# Helical Binder Surfaces for a Rubrerythrin Diiron-Binding Domain

The target is a rubrerythrin diiron-binding domain-containing protein from Eubacteriales, a helical protein whose binding site poses a mixed chemical problem. Greasy side chains lie close to acidic, basic and polar ones, so a binder must bury the former without leaving the latter unpaired. Each structure and binding effect described here is a computational prediction, not a measurement.

Target sequence: MDQKKLVYKLMEFSALEAYQVKLYQSQIQALEDPHIKHVYERFVMREQEHRDFITKQLENYNGGINIAAPAFTLAGIVSGKTLDILSLKDRYKLGIAVEQKAIQMYHEFIEMTRHDPELSELNKKLAYFMIDEEQHQFWFKEHLARLENV

Starting binder sequence: NKEIEALISELADVNLEFHRLGVKWAKNGGTLSDDDKKRYKELFIRLKELVKKIYDLAEEKDKDYWRLLRAYIISAYAKVMGEDDLKKVLN

Structure prediction before any mutation:
Amino acid sequence: MDQKKLVYKLMEFSALEAYQVKLYQSQIQALEDPHIKHVYERFVMREQEHRDFITKQLENYNGGINIAAPAFTLAGIVSGKTLDILSLKDRYKLGIAVEQKAIQMYHEFIEMTRHDPELSELNKKLAYFMIDEEQHQFWFKEHLARLENV
Amino acid sequence: NKEIEALISELADVNLEFHRLGVKWAKNGGTLSDDDKKRYKELFIRLKELVKKIYDLAEEKDKDYWRLLRAYIISAYAKVMGEDDLKKVLN
Repeated sequence: MDQKKLVYKLMEFSALEAYQVKLYQSQIQALEDPHIKHVYERFVMREQEHRDFITKQLENYNGGINIAAPAFTLAGIVSGKTLDILSLKDRYKLGIAVEQKAIQMYHEFIEMTRHDPELSELNKKLAYFMIDEEQHQFWFKEHLARLENV
Repeated sequence: NKEIEALISELADVNLEFHRLGVKWAKNGGTLSDDDKKRYKELFIRLKELVKKIYDLAEEKDKDYWRLLRAYIISAYAKVMGEDDLKKVLN
């Protein structure tokens, strides 16, 4: 895999994971249900683990420079202060959308790294991290469905 | 724990192929060939087996993660193969 293309992808993923950490962490104080708070805290911990790994890979391939790519927008996805006023239903819809984009990005990067033996460890970690994103999305889908059937 | 790590490594590989067939199903307008259906079922059976082994070995604090993953793979299988097929595979 071309090293410039690899570095660009790692920058995109650094931004993705930083965005997901901030997105979920910023909502925790507004959540009232302790079980939902705990789930969001676990999601934050998992996304931090992803971010730390991606950041380390970026440092390894980009001469020790860790630049979070500014404004890699997950198009149309809300961030910041408006999250405090979202309904639980809208929070779950937002989570589904964010995780869908993350899953698509992980799958693409996994395929790009699939046949490069020097990237075998990265490829395996990306595959495992995609399972995390799939599980997160499923949790949001299930809990949205419960709200809609009440 | 090296045993759990080996199981997770295999799980990730099996899940990637399972995911690829799920994407193929979606791209084909909600269908798979008979050969792809047979493979999807084989992958599902192996995924279920791996998740159970990991669950049984996992610390209590981690068991909810694996329980949720089992529910996810069951839901994905039912979507692609149908509820009647799911019932037969789960017996």

On the target, Ile110, Ala127, Tyr128, Met130, Ile131, Phe138 and Trp139 offer hydrophobic surface, while Glu111, Arg114, Lys124, Asp132 and Glu134 bring charge. The binder is a 91-residue minibinder that meets them with two helices. From helix 1, Ile8, Leu11, Ala12 and Leu16 supply nonpolar contacts, Asn15 and His19 hydrogen-bond to Glu134, and Arg20 forms a salt bridge with Glu111. From helix 3, Tyr65 and Tyr72 hydrogen-bond to Asp132 and Glu134, and Leu68, Leu69, Ala71 and Ser75 pack against the target. This design is the first reference; each mutant is compared with the reference current at that point.

## Arg20 to Tyr, Leu68 to Phe, Tyr72 to His

Per the modelling, combining arginine 20 to tyrosine, leucine 68 to phenylalanine and tyrosine 72 to histidine appears to compromise binding severely, and the reference stands. In the reference, Arg20 pairs with target Glu111, Leu68 packs on Gln135, Phe138 and Trp139, and Tyr72 hydrogen-bonds to Glu134. The mutant's binding mode is not reliably predicted, so its new contacts cannot be read. Loss of the positive charge opposite Glu111 may contribute.

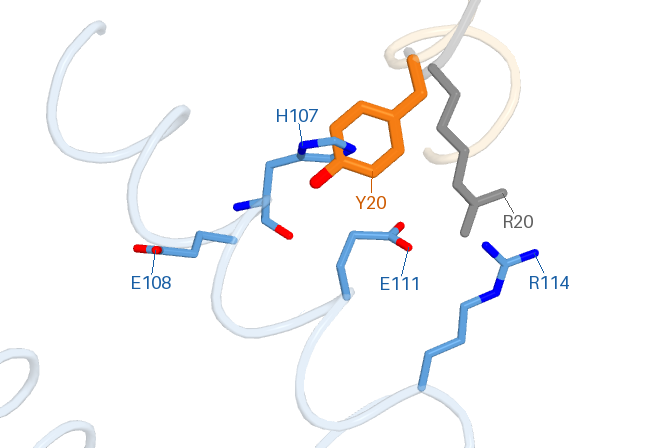
Arginine 20 to tyrosine, laid onto the earlier design's pose, with the old side chain gray, the new one orange and target residues including His107, Glu111 and Arg114 blue. Throughout, dashed lines are the polar contacts of just the one model drawn; only those that persist from model to model count as bonds in the text.

## Ile4 to Leu, Ala12 to Ile, Asn15 to His

When isoleucine 4 to leucine, alanine 12 to isoleucine and asparagine 15 to histidine are introduced in helix 1, the complex is predicted to be weaker, and the reference is kept. Residue 4 has no steady target contact before or after. Residue 12 shifts from target Ala127 to Tyr128, while His15 retains the contacts of Asn15 with Ile131 and Glu134. Ser9 and Asp13 gain polar contacts with Lys124, but Ile8 and Leu11 lose their hydrophobic ones. That lost packing may outweigh the gains.

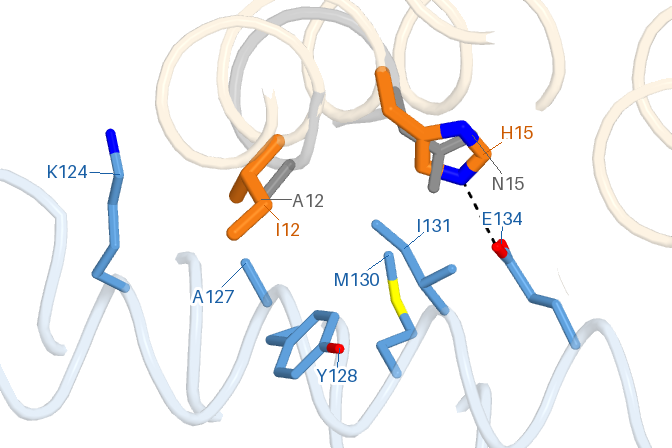
Alanine 12 to isoleucine and asparagine 15 to histidine, near target Lys124, Ala127, Tyr128, Ile131 and Glu134.

## Ala12 to Val, Arg20 to Glu, Ser75 to Phe

Relative to the running best, alanine 12 to valine, arginine 20 to glutamate and serine 75 to phenylalanine together make the binder a far poorer predicted binder of the target. The reference is unchanged. Ala12 packs on target Ala127, Arg20 pairs with Glu111, and Ser75, on helix 3, packs on Phe138. No dependable pose shows what replaces these contacts. Glutamate 20 would place like charge near Glu111, a plausible part of the problem.

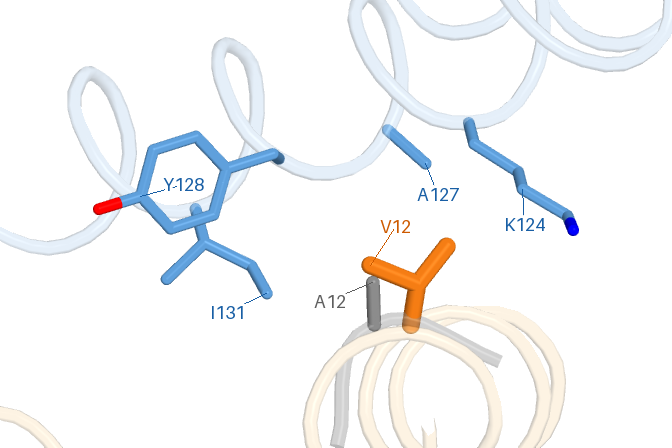
Alanine 12 to valine, near target Lys124, Ala127, Tyr128 and Ile131.

## Asn15 to His, Glu59 to Pro

Per the modelling, asparagine 15 to histidine with glutamate 59 to proline appears to compromise binding, and neither mutation is carried forward. His15 again keeps the packing on target Ile131 and the hydrogen bond to Glu134. Residue 59 lies in a loop, away from any steady target contact. Elsewhere, Ser9 gains a hydrogen bond to Lys124 and Leu69 packs on Gln135, whereas Leu11 loses Ile131 and the Tyr65 backbone loses its hydrogen bond to Gln135. The losses may matter more, though the contacts do not settle it.

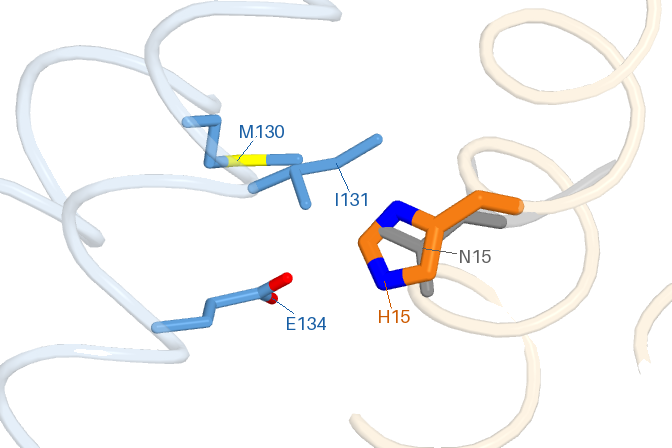
Asparagine 15 to histidine, near target Met130, Ile131 and Glu134.

## Leu16 to Val, Glu59 to Pro

When leucine 16 to valine and glutamate 59 to proline are introduced, the complex with the target is predicted to be far tighter. This mutant becomes the reference, carrying both mutations forward. In helix 1, Leu16 packs on target Ile110; the smaller Val16 packs on both Ile110 and Ala127. Pro59 still makes no steady target contact. The valine may fit this nonpolar patch more closely, but the two mutations are not separated, so neither earns sole credit.

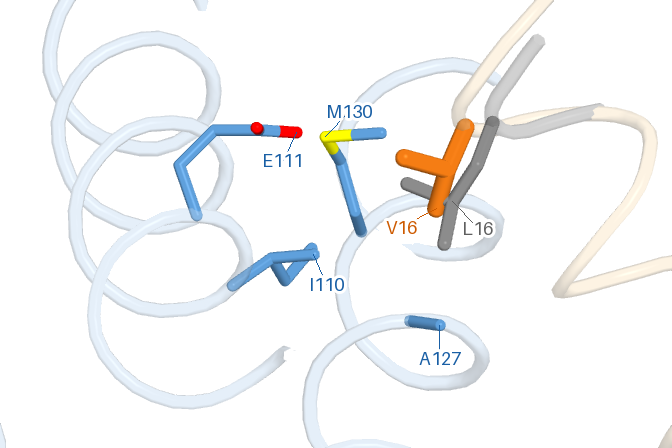
Leucine 16 to valine, near target Ile110, Glu111, Ala127 and Met130.

## Ser9 to Ala, Leu11 to Trp, Arg20 to Lys

Relative to the running best, serine 9 to alanine, leucine 11 to tryptophan and arginine 20 to lysine make the binder a far poorer predicted binder of the target, so the reference remains. All three positions lie in helix 1. Ser9 only grazes target Lys124, Leu11 packs on Ile131, and Arg20 packs on His107 while pairing with Glu111. The mutant's pose is too uncertain to show their replacements. Because lysine preserves the positive charge at position 20, charge loss cannot explain this result; the much larger tryptophan may crowd the interface.

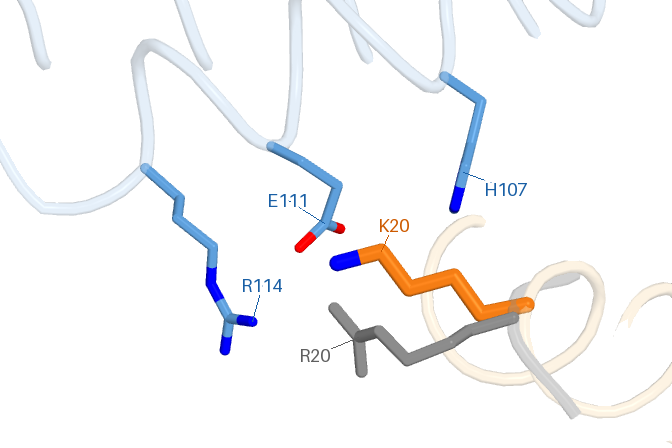
Arginine 20 to lysine, laid onto the earlier design's pose, near target His107, Glu111 and Arg114.

## Asn15 to His, Leu68 to Gln

Per the modelling, asparagine 15 to histidine with leucine 68 to glutamine appears to compromise binding heavily. The reference still has Asn15 and Leu68. His15 packs on target Ile131 and Glu134 and keeps its hydrogen bond to Glu134. In helix 3, Gln68 gains a side-chain hydrogen bond to the backbone of Gln135 and still packs on Gln135 and Phe138, but loses Trp139. Replacing a nonpolar side chain with a polar one may cost hydrophobic burial here.

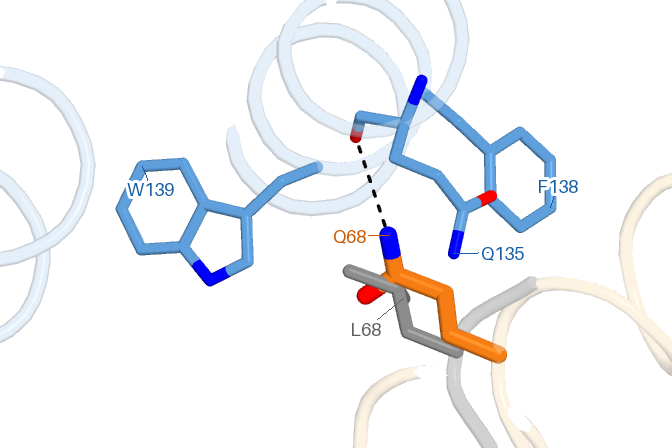
Leucine 68 to glutamine, near target Gln135, Phe138 and Trp139.

## Leu11 to Ile, Asn15 to Arg, Leu69 to Lys

When leucine 11 to isoleucine, asparagine 15 to arginine and leucine 69 to lysine are introduced, the complex is predicted to be far weaker, and the reference stays in place. Leu11 on helix 1 and Leu69 on helix 3 both pack on target Ile131; Asn15 touches the same isoleucine and hydrogen-bonds to Glu134. With no trustworthy pose, the new contacts are unknown. A charged lysine is a poor match for Ile131, which may contribute.

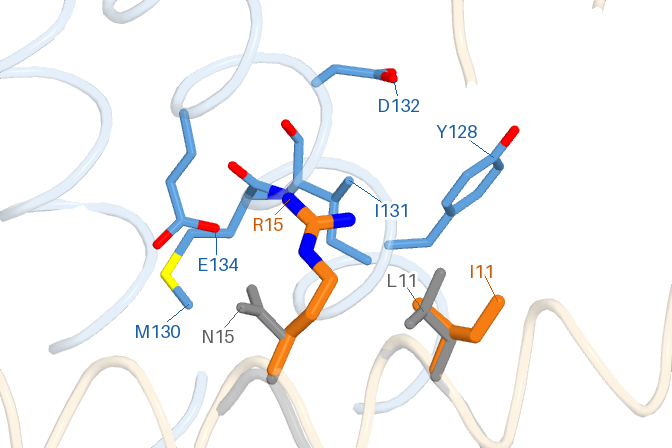
Asparagine 15 to arginine and leucine 11 to isoleucine, laid onto the earlier design's pose, near target Tyr128, Ile131, Asp132 and Glu134.

## Leu11 to Phe, Ala12 to Met

Relative to the running best, leucine 11 to phenylalanine and alanine 12 to methionine make the binder a far poorer predicted binder of the target; neither is retained. These neighbors in helix 1 contact target Ile131, and Ala127 and Tyr128, respectively. The mutations preserve nonpolar character but add bulk. Crowding is possible, yet the predicted pose is too unsure to confirm it or to assign the loss to either residue.

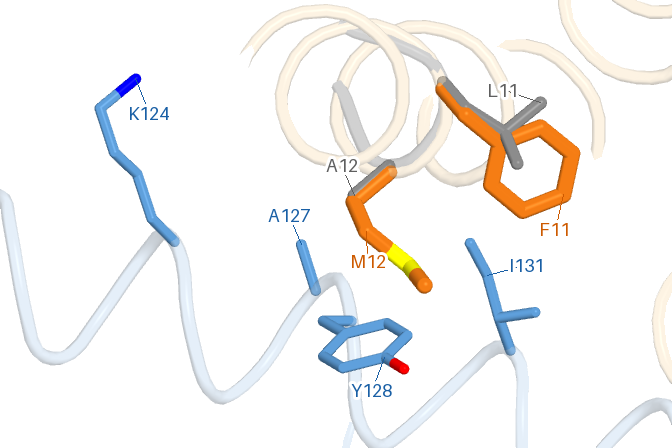
Alanine 12 to methionine and leucine 11 to phenylalanine, laid onto the earlier design's pose, near target Lys124, Ala127, Tyr128 and Ile131.

## Ala12 to Lys, Arg20 to Gly, Ser75 to Asp

Per the modelling, alanine 12 to lysine, arginine 20 to glycine and serine 75 to aspartate together appear to compromise binding severely, leaving the reference unchanged. The binder adopts a different pose. Lys12 exchanges packing on target Ala127 and Tyr128 for a salt bridge with Glu134. Gly20 loses the Glu111 salt bridge and merely brushes Phe138, while Asp75 no longer holds steady contact with Phe138. The new salt bridge probably does not repay these losses.

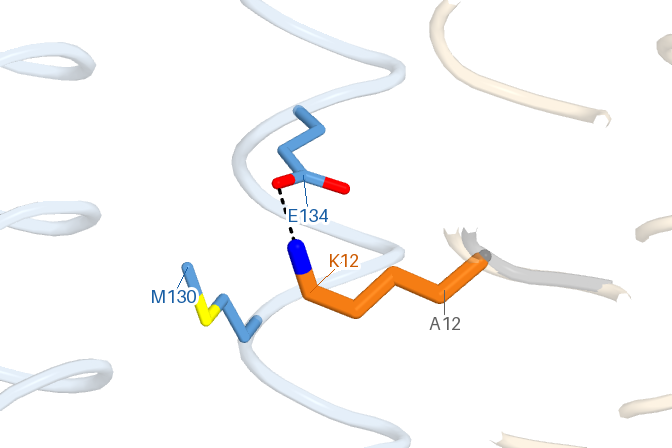
Alanine 12 to lysine, with the old binder laid onto the new pose, near target Met130 and Glu134.

## Ala12 to Met, His19 to Arg

When alanine 12 to methionine and histidine 19 to arginine are introduced in helix 1, the complex with the target is predicted to be far weaker. The reference retains Ala12 and His19. Ala12 packs on target Ala127 and Tyr128; His19 packs on His107 and Met130 and hydrogen-bonds to Glu134. Arginine could in principle pair with that glutamate, but the mutant's placement is unreliable, and the available contacts do not explain the result.

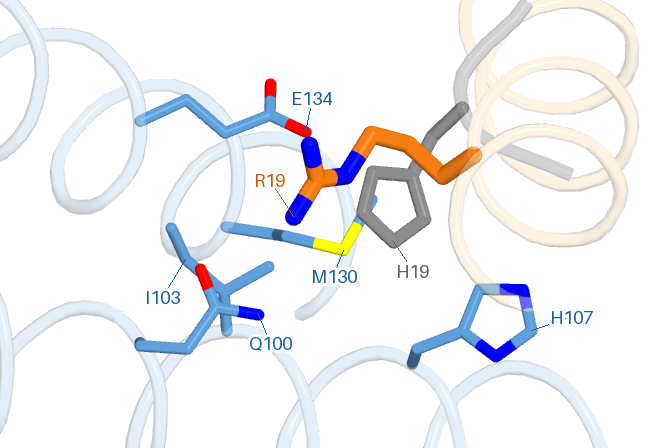
Histidine 19 to arginine, near target His107, Met130 and Glu134.

## Ala12 to Ile, Val16 to Leu, Lys61 to Glu

Relative to the running best, alanine 12 to isoleucine, valine 16 to leucine and lysine 61 to glutamate make the binder a far poorer predicted binder of the target. The reference is not replaced. Ala12 and Val16 meet the nonpolar patch formed by target Ile110, Ala127 and Tyr128, whereas Lys61, at the start of helix 3, has no steady target contact. The leucine restores the starting residue at position 16. Without a reliable pose, the contacts cannot identify which mutation is responsible.

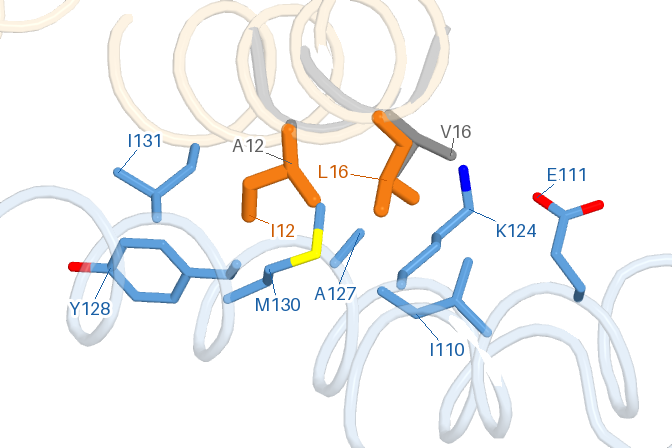
Valine 16 to leucine and alanine 12 to isoleucine, laid onto the earlier design's pose, near target Ile110, Lys124, Ala127 and Tyr128.

## Tyr65 to Phe, Ala71 to Asp

Per the modelling, tyrosine 65 to phenylalanine with alanine 71 to aspartate appears to compromise binding severely, and the reference persists. On helix 3, Tyr65 hydrogen-bonds to target Asp132 and packs on Gln135, to which its backbone also hydrogen-bonds. Ala71 packs on Phe138. The mutant has no well-defined pose, but phenylalanine lacks the hydroxyl needed for tyrosine's side-chain hydrogen bond, and aspartate brings charge to an aromatic contact. Either change may contribute.

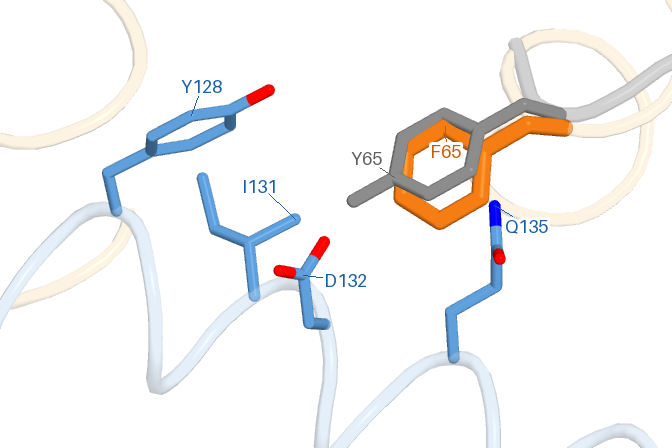
Tyrosine 65 to phenylalanine, laid onto the earlier design's pose, near target Tyr128, Ile131, Asp132 and Gln135.

## Val16 to Asn, Tyr72 to Lys

When valine 16 to asparagine and tyrosine 72 to lysine are introduced, the complex is predicted to be far weaker; both positions therefore revert to the reference residues. Asn16 makes only marginal contact with target Ile110, Ala127 and Met130, where Val16 packs on the first two. Lys72 still packs on Glu134 and Phe138, and a salt bridge to Glu134 replaces tyrosine's hydrogen bond. Polar asparagine is probably ill-suited to the nonpolar patch, though the mutations are not tested apart.

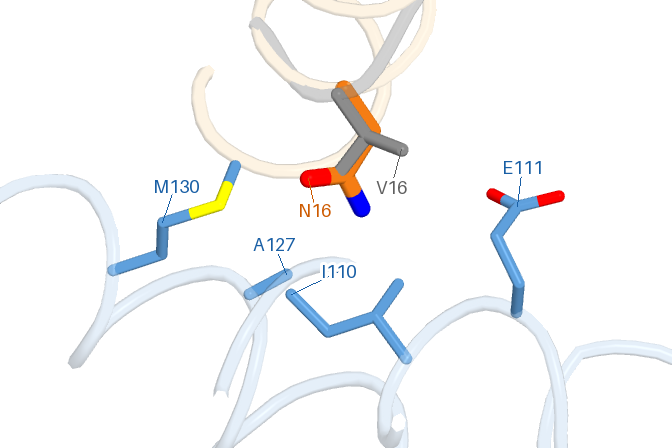
Valine 16 to asparagine, near target Ile110, Glu111, Ala127 and Met130.

## Arg20 to Phe, Ala71 to Val

Relative to the running best, arginine 20 to phenylalanine and alanine 71 to valine make the binder a far poorer predicted binder of the target, so the reference holds. Phe20 keeps the packing on target His107 but loses the salt bridge with Glu111. Val71 still packs on Phe138, as Ala71 does. The missing charge pairing is a likely contributor, although the bulkier residue at position 71 cannot be excluded.

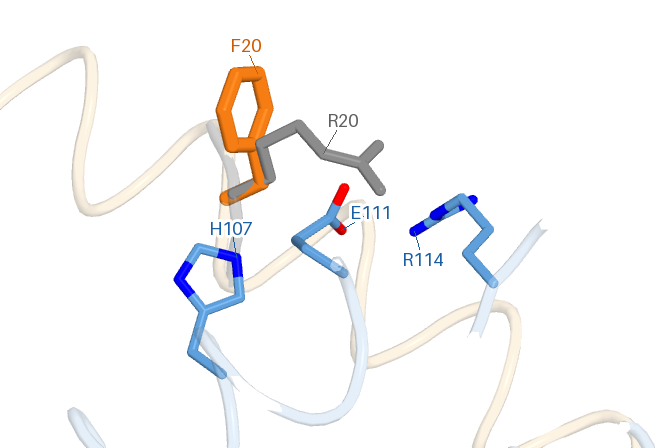
Arginine 20 to phenylalanine, near target His107, Glu111 and Arg114.

## Val16 to Ile, Ala71 to Leu

Per the modelling, valine 16 to isoleucine with alanine 71 to leucine appears to compromise binding severely, and neither enters the reference. Val16 packs on target Ile110 and Ala127 from helix 1, while Ala71 packs on Phe138 from helix 3. Both replacements remain nonpolar but are larger. They may crowd their surroundings; with the pose unresolved, this remains a conjecture.

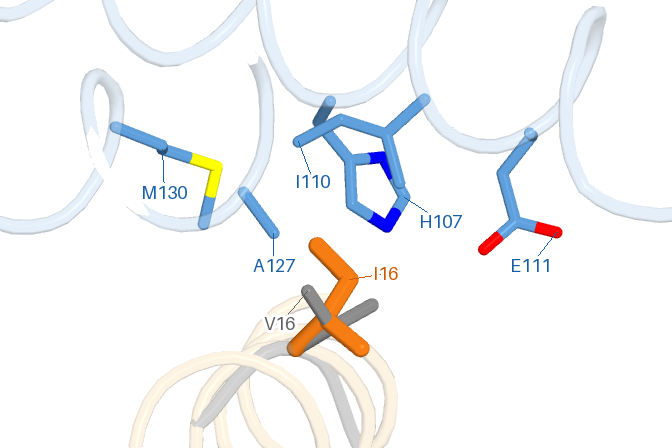
Valine 16 to isoleucine, near target His107, Ile110, Ala127 and Met130.

## Ala12 to Ile, Asn15 to His, Leu68 to Gln

When alanine 12 to isoleucine, asparagine 15 to histidine and leucine 68 to glutamine are introduced, the complex with the target is predicted to be tighter. The mutant becomes the new reference, with all three mutations carried forward. Ile12 packs on target Lys124 as well as Ala127 and Tyr128. His15 keeps its contacts with Ile131 and Glu134, and Gln68 hydrogen-bonds to the backbone of Gln135 while still packing on Gln135, Phe138 and Trp139. The Ser9 backbone gains a hydrogen bond to Lys124, Val23 reaches His107, and Leu69 reaches Gln135; Ile8, Leu11 and Val16 each lose a hydrophobic contact.

The earlier mutant with His15 and Gln68 but Ala12 is predicted to be far worse than the same reference. Isoleucine 12 therefore makes the difference in this background, probably through its larger nonpolar surface.

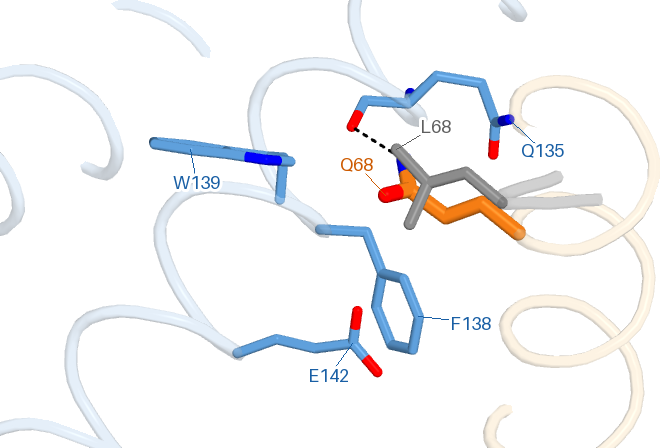
Leucine 68 to glutamine, near target Gln135, Phe138, Trp139 and Glu142.

## Ile74 to Lys, Lys87 to Arg

Relative to the running best, isoleucine 74 to lysine and lysine 87 to arginine make the binder an essentially equivalent predicted binder of the target, and the reference is retained. Residue 74 on helix 3 and residue 87 on helix 4 have no steady target contact before or after. Val16 loses its packing on target Ala127, but this has no clear predicted consequence. The near-neutral result fits the mutations' position outside the interface.

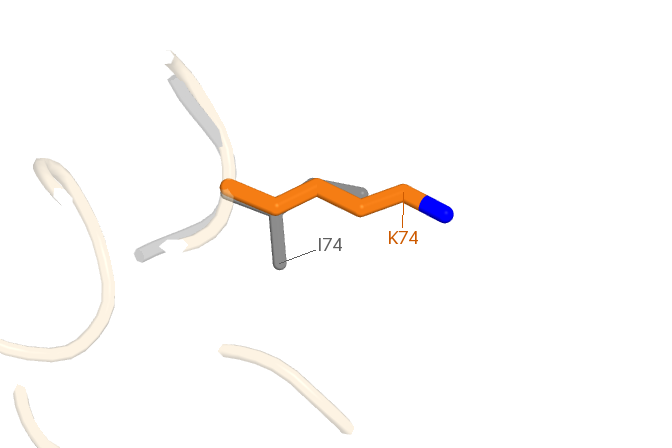
Isoleucine 74 to lysine, with no target residue close enough to be drawn.

## The Final Design

The best predicted design carries isoleucine 12, histidine 15, valine 16, proline 59 and glutamine 68. It is predicted to bind far better than the starting design, and its interface is modelled with confidence.

Final binder sequence: NKEIEALISELIDVHVEFHRLGVKWAKNGGTLSDDDKKRYKELFIRLKELVKKIYDLAPEKDKDYWRQLRAYIISAYAKVMGEDDLKKVLN

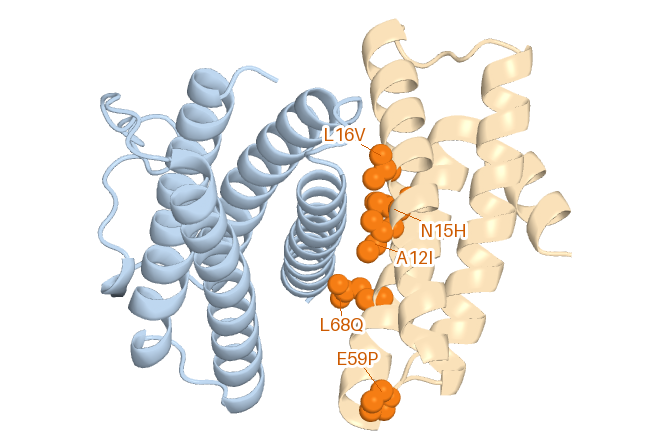
The whole final complex, with the target pale blue, the binder pale orange and the side chains that differ from the start shown as orange spheres.

## What This Target Wants from a Binder

The predictions favor a helix 1 that combines nonpolar packing with well-placed polar groups. Position 12 suits isoleucine when His15 and Gln68 are present, but isoleucine also occurs in weaker combinations, so its value depends on context. Valine, methionine and lysine there appear only in much weaker mutants. Valine is favored at position 16, beside target Ala127; asparagine, isoleucine and a return to leucine all accompany large predicted losses, each alongside other mutations.

Charge needs equal care. Ser9 and Asp13 engage target Lys124, while His15 and His19 hydrogen-bond to Glu134. Arg20 pairs with Glu111 despite nearby Arg114. Every tested replacement of Arg20, including lysine, belongs to a far weaker predicted mutant, so retaining arginine is the cautious choice even though no mutant isolates it.

On helix 3, the predictions favor tyrosines at positions 65 and 72, facing Asp132 and Glu134, and leucine at 69, against Ile131 and Gln135. Glutamine 68 can join hydrogen bonding to packing, but it succeeds only alongside Ile12. Small residues at positions 71 and 75 suit the Phe138 contact; larger or acidic replacements occur only in much weaker combinations. The main things to avoid are unpaired charge on nonpolar surface, loss of the Glu111 pairing and added bulk without a matching fit. Positions 74 and 87, outside the interface, appear more tolerant.